The target was a sigma factor from Microbacterium.

Target sequence: MTTLAPSPRTGEDDPWAGASALLPRVARGDQLAFAELYDLTAGGMFGLLRGMVDDPLRAEKLLEDVFLDVWTRAASFPGRHGSVASWLYGIARRAAARVEPTGSLEDGSAVA

Starting nanobody (VHH), numbered sequentially rather than by an antibody scheme: QVQLVESGGGLVQAGGSLRLSCAASGFTDNILEMRWYRQAPGKEREWVAAITARSGKTYYADSVKGRFTISRDNAKNTVYLQMNSLKPEDTAVYYCNVLAPTSSGSLTEYWGQGTQVTVSA

This is the structural model for those sequences.
């Protein structure tokens, strides 16, 4: 199963270990590496966030906040001293802790 | 200029099918994901389906699994939503959505204008 549990109870390997090589490229602004990282991890991260909040639109907003954080802070990834899953989970937990209880949503503008 | 143009909506009887299209233009090769959302009158907007840009992984809301299929034509930057076994509760305005980084280093959702789908009993 590749659906992520960021702190596995049994000591399982990082399910996104193959994505760790992308993070130095993302840190250098490589948008293709960023798209590859998103491709590998976003589904599992959304599932995690859905478990943390009960509103799917809030979970979607949080997912975008997580990946914006990834985009801007990829250089802080600990490399061989941490797992991609643990790092992303930490970002997700911090993002969820910052959400106002009002349930506010940011809409994108309709583009004509 | 970035544009998203949906088409394919209409009126259909329950049990019928429709195929929605969304043509995306003005993007460089930086799209992360393309999605469909819907909003029924008086309800919150709801995510329906998504497809990732790199490998084409697909994801569906539970309410549409097995009935809807999202797909993409990468050569045309067009995403489709095949909707089968339609139910009156699928009645909504359907929106195309694209997630991509901007030239300013942010991450932004782009939205289409929407296309109406009406499923009559």
């Amino acid at each position: 199963m590749t659906t992520l549990a960021p702190s596995p109870r049994t000591g399982e390997d990082d399910p996104w270990a193959g994505a760790s090589a992308l993070l130095p490229r993302v840190a250098r602004g490589d948008q293709l590496a960023f798209a590859e990282l998103y491709d590998l991890t976003a589904g599992g991260m959304f599932g995690l966030l859905r478990g943390m909040v009960d509103d799917p639109l809030r979970a979607e907003k949080l997912l975008e906040d997580v990946f914006l954080d990834v985009w801007t802070r990829a250089a802080s990834f600990p490399g061989r001293h941490g797992s991609v899953a643990s790092w992303l989970y930490g970002i997700a937990r911090r993002a969820a802790a910052r959400v106002e209880p009002t349930g506010s949503l940011e809409d994108g503008s309709a583009v004509a | 200029q970035v544009q998203l143009v949906e088409s394919g909506g209409g009126l259909v009887q329950a049990g019928g099918s429709l195929r929605l299209s969304c043509a995306a233009s003005g993007f460089t090769d930086n799209i992360l994901e393309m999605r469909w959302y819907r909003q029924a009158p008086g309800k919150e907007r709801e995510w329906v389906a998504a497809i990732t840009a790199r490998s084409g992984k697909t994801y569906y809301a539970d309410s549409v699994k097995g009935r809807f299929t999202i797909s993409r034509d990468n050569a045309k930057n067009t995403v489709y939503l095949q909707m089968n076994s339609l139910k009156p509760e699928d009645t909504a305005v359907y929106y195309c959505n694209v997630l991509a980084p901007t030239s300013s280093g942010s991450l932004t959702e782009y939205w289409g204008q929407g296309t109406q789908v009406t499923v009559s009993a």

Every structure and every statement about binding that follows came from computation, not from experiment.

The first mutant combined I31Y in CDR1 with L107F in CDR3. Binder I31 had only grazed target A35, whereas L107 had rested against target F34, F67 and L68. Predicted affinity decreased, and the starting design was kept. No reliable pose emerged. One of the larger rings may have fitted poorly, but neither replacement could be blamed individually.

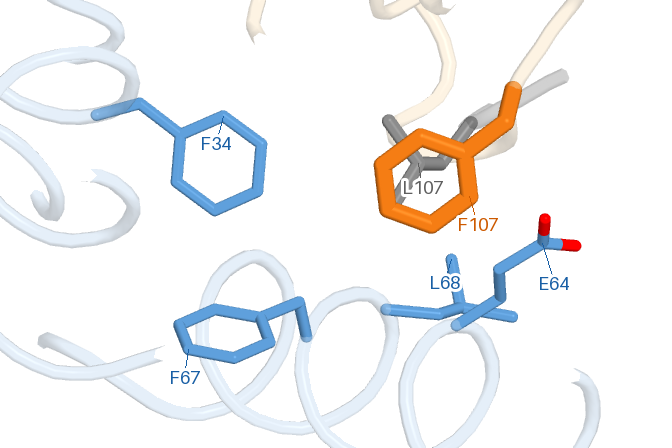
L107F beside target F34, E64, F67 and L68, with the old side chain in gray, the new one in orange and target residues in blue. Each close-up shows one of several predicted models, with close polar atoms joined by dashes; the description keeps to bonds found in a majority of the models.

R35L replaced a CDR1 arginine that formed salt bridges with target E60 and E64. The result was a large predicted loss. The mutant could not be placed with confidence, but a short hydrocarbon side chain presumably left both carboxylates without their positive partner.

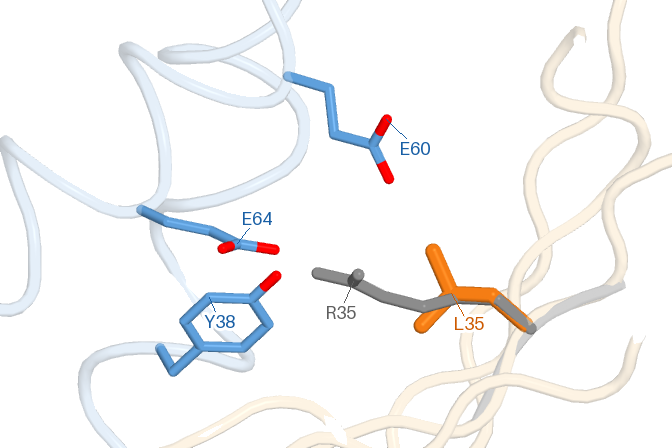
R35L laid onto the earlier design's pose, with target Y38, E60 and E64.

In CDR2, T52V altered a threonine that was hydrogen-bonded to target D39. This mutant ranked worse than the starting design, and its pose was uncertain. Valine has nearly the shape of threonine but carries a methyl in place of the hydroxyl, so the missing hydrogen bond was the likely cause.

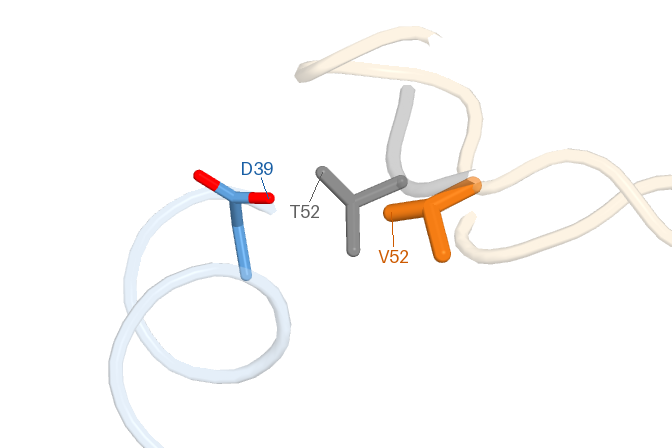
T52V beside target D39.

R35N put a neutral amide in place of the arginine that bridged target E60 and E64. Predicted affinity decreased sharply, and no dependable complex was obtained. Polarity alone seemed insufficient here, since asparagine has neither the charge nor the reach of arginine.

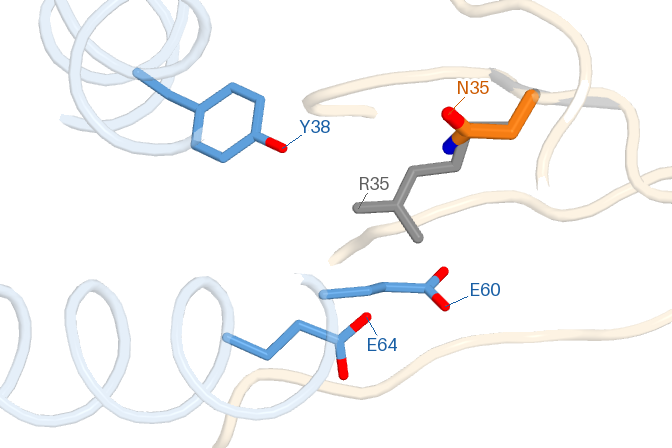
R35N superimposed on the earlier design's pose, with target Y38, E60 and E64.

L32V shortened the CDR1 leucine that nestled against target F34, A35 and Y38. The mutant ranked far worse than the starting design. Its contacts could not be assigned, although valine, one carbon smaller and branched next to the backbone, probably failed to fill this hydrophobic patch.

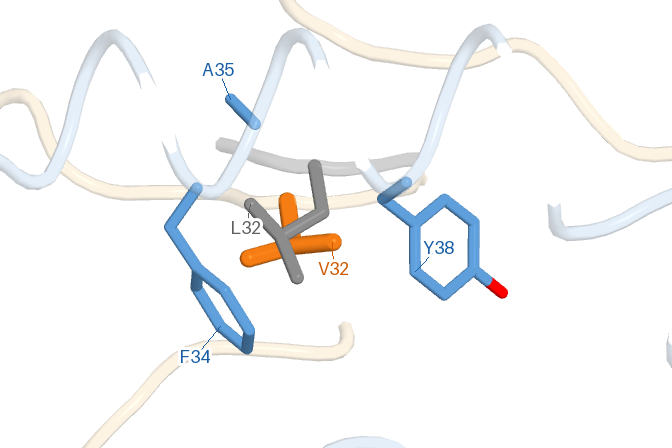
L32V with target F34, A35 and Y38.

L99I exchanged a CDR3 leucine, which lay against target Y38 and E64, for its isomer. A predicted loss followed, with no trustworthy pose. Because size and hydrophobicity hardly changed, the position appeared sensitive to where the side chain branched.

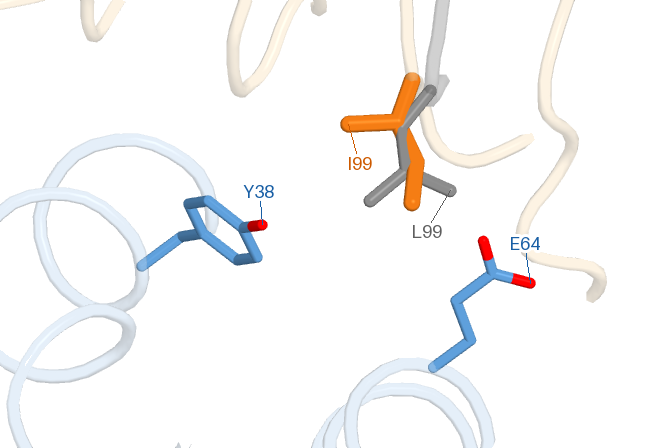
L99I with target Y38 and E64.

The next mutant paired L32I with L107F. Binder L32 had contacted target F34, A35 and Y38, and binder L107 had contacted target F34, F67 and L68. Predicted affinity decreased greatly, and the binding geometry was unresolved. Isoleucine branches near the backbone as valine does, which may have echoed L32V, but the phenylalanine could also have contributed.

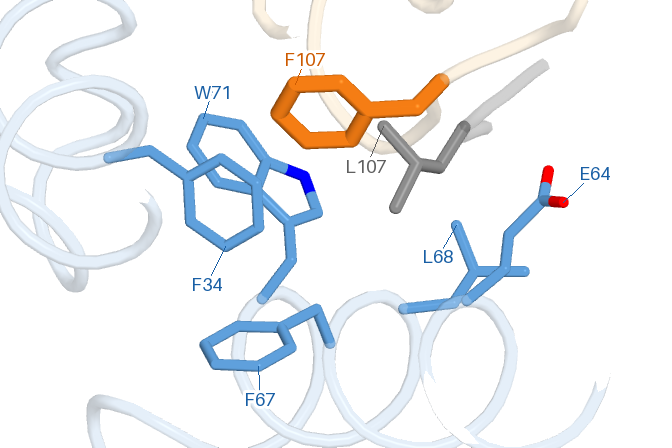
L107F among target F34, E64, F67, L68 and W71.

R35Y introduced an aromatic ring where the binder's arginine had paired with target E60 and E64. It ranked far worse than the starting design and gave no convincing pose. Tyrosine can donate a hydrogen bond, but like leucine and asparagine it lacks the positive charge that this site seemed to need.

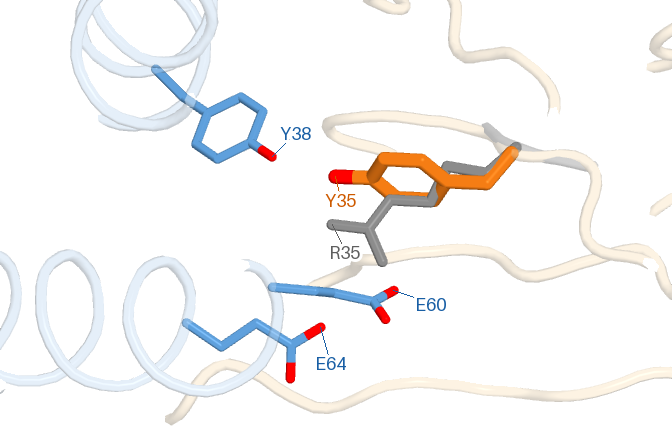
R35Y laid onto the earlier design's pose, with target Y38, E60 and E64.

T52N and L99Y together changed the threonine bonded to target D39 and the leucine lying on target Y38 and E64. The predicted loss was large, and the complex could not be modelled reliably. Asparagine may have misplaced the hydrogen bond, or tyrosine may have crowded its neighbours; the two effects were inseparable.

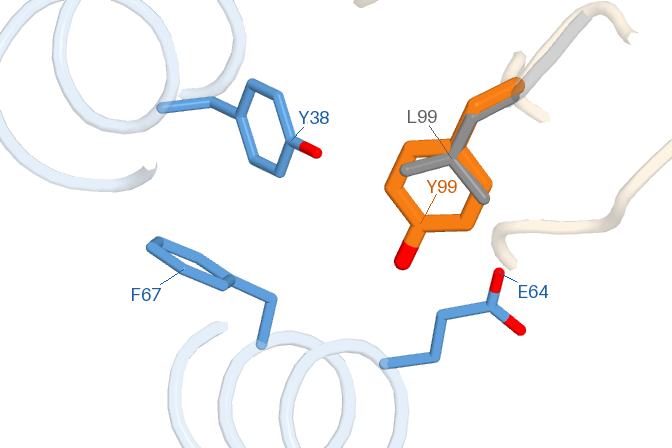
L99Y superimposed on the earlier design's pose, with target Y38, E64 and F67.

K57Y replaced a CDR2 lysine that donated a hydrogen bond to the backbone of target D39. Predicted affinity increased greatly, and this mutant became the best design so far. Y57 lay against target G43, while binder Y59 moved from that glycine to target F46. Binder W47 gained contact with target L57, and T102 formed a backbone hydrogen bond to target W71, although binder R54 and L107 lost their packing against target A35 and F67, respectively. A helical glycine leaves a shallow, open surface that a flat ring can cover, so this fit and the rearrangement around it plausibly explained the result.

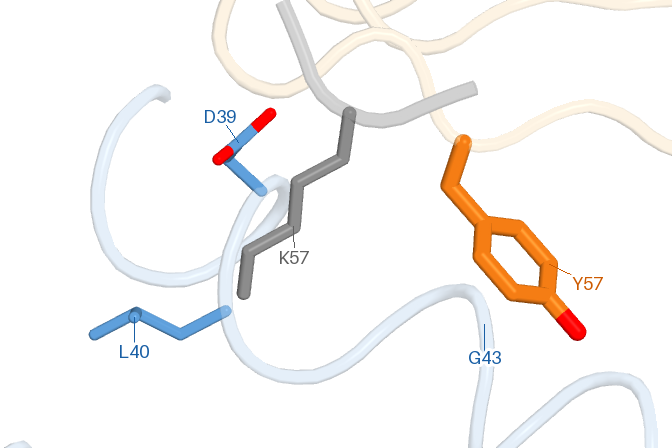
K57Y with target D39, L40 and G43.

On the K57Y background, E109K reversed the charge of a CDR3 glutamate that pressed against the similarly negative target E64. The mutant ranked better and was carried forward. K109 kept the contact and added a salt bridge to E64, although binder L99 no longer touched that residue. Turning repulsion into attraction was the likely source of the predicted gain.

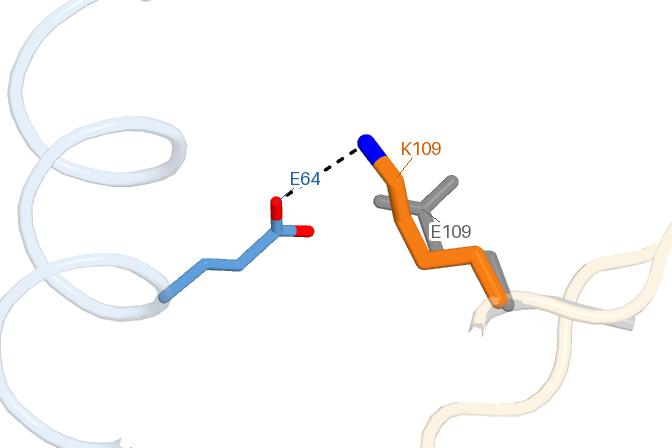
E109K beside target E64.

S55G and T102E were then added together. In CDR2, S55 had hydrogen-bonded to target D39 through both backbone and side chain, while in CDR3, T102 had only brushed target Q31 and W71. The pair brought a predicted gain, and both replacements were retained. In a shifted pose, G55 kept the backbone bond to target D39, binder G56 added another, and the E102 backbone bonded to target W71. Binder R35 and L99 gained packing against target E60 and E64, respectively. In exchange, binder W47 and Y59 lost contact with target L57 and L63, and binder D62 lost a salt bridge to target R50. Glycine may have let the loop wrap D39 more closely, but neither replacement was tested alone.

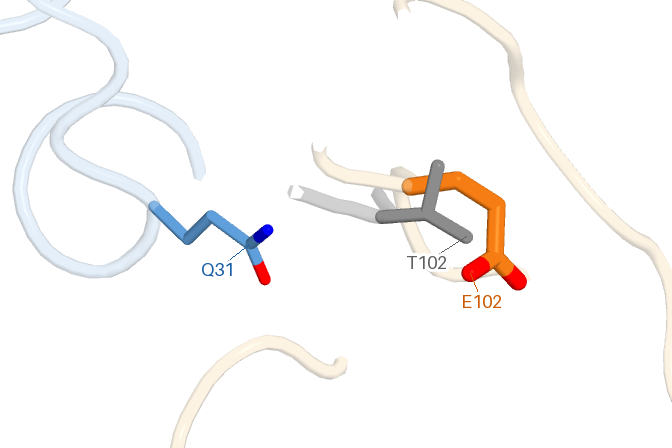
T102E beside target Q31.

R35Y was tried again in this new setting, where the arginine lay against target E60 and formed salt bridges with both E60 and E64. Predicted affinity decreased relative to the best design so far. Y35 touched and hydrogen-bonded to target E60, and binder L107 gained contact with target W71, but both salt bridges were gone. A neutral bond to one glutamate apparently could not replace charge pairing with two.

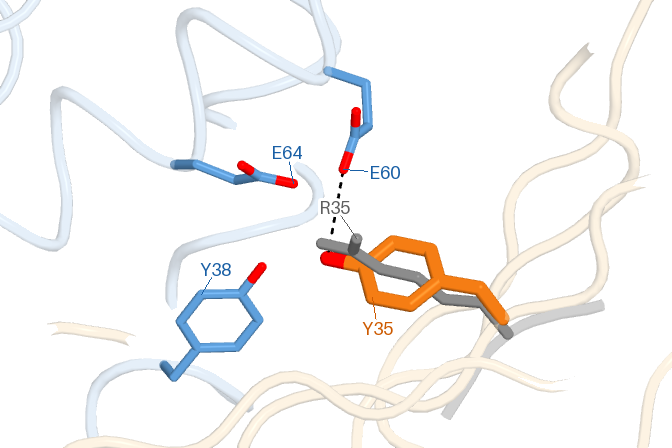
R35Y with target Y38, E60 and E64.

G56I added a branched side chain to the CDR2 glycine whose backbone bonded to target D39. The mutant ranked about the same and was not adopted. I56 leaned on D39 instead of hydrogen-bonding to it, and binder L107 reached target W71, so the added packing may have roughly offset the lost bond.

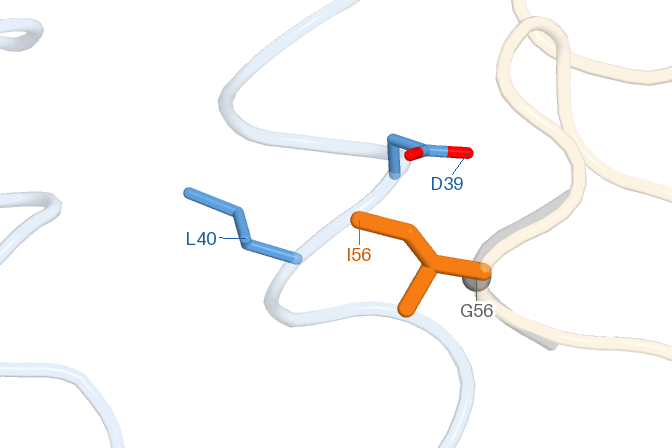
G56I with target D39 and L40.

G105R enlarged a CDR3 glycine that had made only glancing contact with target L68, W71 and T72. Predicted affinity was essentially unchanged, and the glycine stayed. R105 hydrogen-bonded to the backbones of target V26, A27 and W71 and lay against W71, while binder R35 lost its packing on target E60. The contacts did not readily explain why the new bonds brought no benefit.

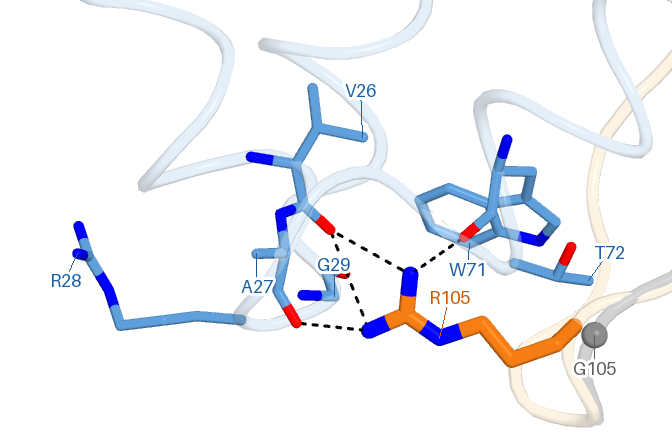
G105R with target V26, A27, R28, G29, W71 and T72.

T28D placed a negative charge on a CDR1 position that had scarcely reached target Q31. There was no clear predicted gain or loss, and the replacement was left out. D28 made no persistent contact with the target, suggesting that the position was too peripheral for this change to matter.

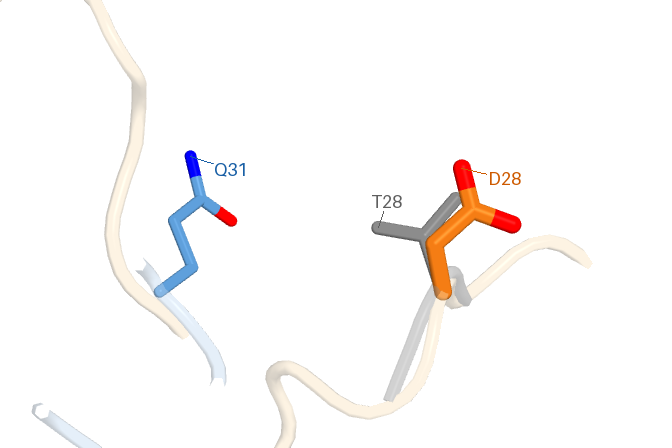
T28D beside target Q31.

The best design overall carried S55G, K57Y, T102E and E109K. It ranked far better than the starting nanobody, and its interface was predicted with confidence.

Final sequence: QVQLVESGGGLVQAGGSLRLSCAASGFTDNILEMRWYRQAPGKEREWVAAITARGGYTYYADSVKGRFTISRDNAKNTVYLQMNSLKPEDTAVYYCNVLAPESSGSLTKYWGQGTQVTVSA

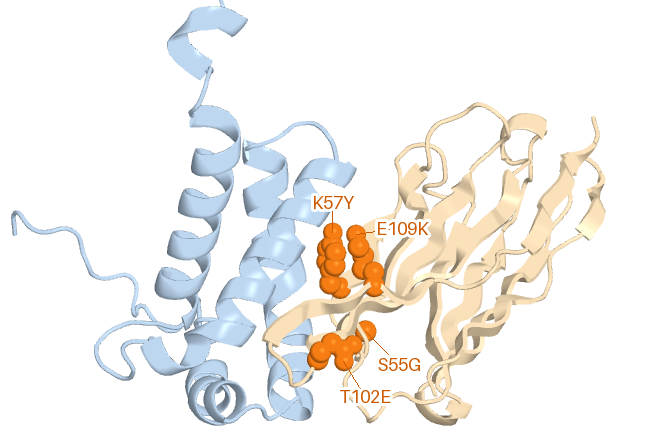
The whole final complex, with the target in pale blue, the binder in pale orange and the side chains that differ from the start as orange spheres.

Taken together, the predictions favored a binder that met target E60 and E64 with positive charge, from arginine at position 35 and lysine at 109. They favored aromatic cover over target G43 and F46, supplied by binder Y57, Y59 and W47. Around target D39, they favored the hydroxyl of T52 and a CDR2 loop offering backbone hydrogen bonds, although G55 was supported only in combination with E102. The hydrophobic surface around target F34, Y38, F67 and L68 was best served by leucines at binder positions 32, 99 and 107, with the evidence for 107 coming only from double mutants. The changes to avoid were neutralizing R35, placing an acid next to target E64, removing the T52 hydroxyl, and shortening or rebranching the leucines at 32 and 99. The replacements tried at binder positions 28, 56 and 105 were tolerated but offered no predicted gain.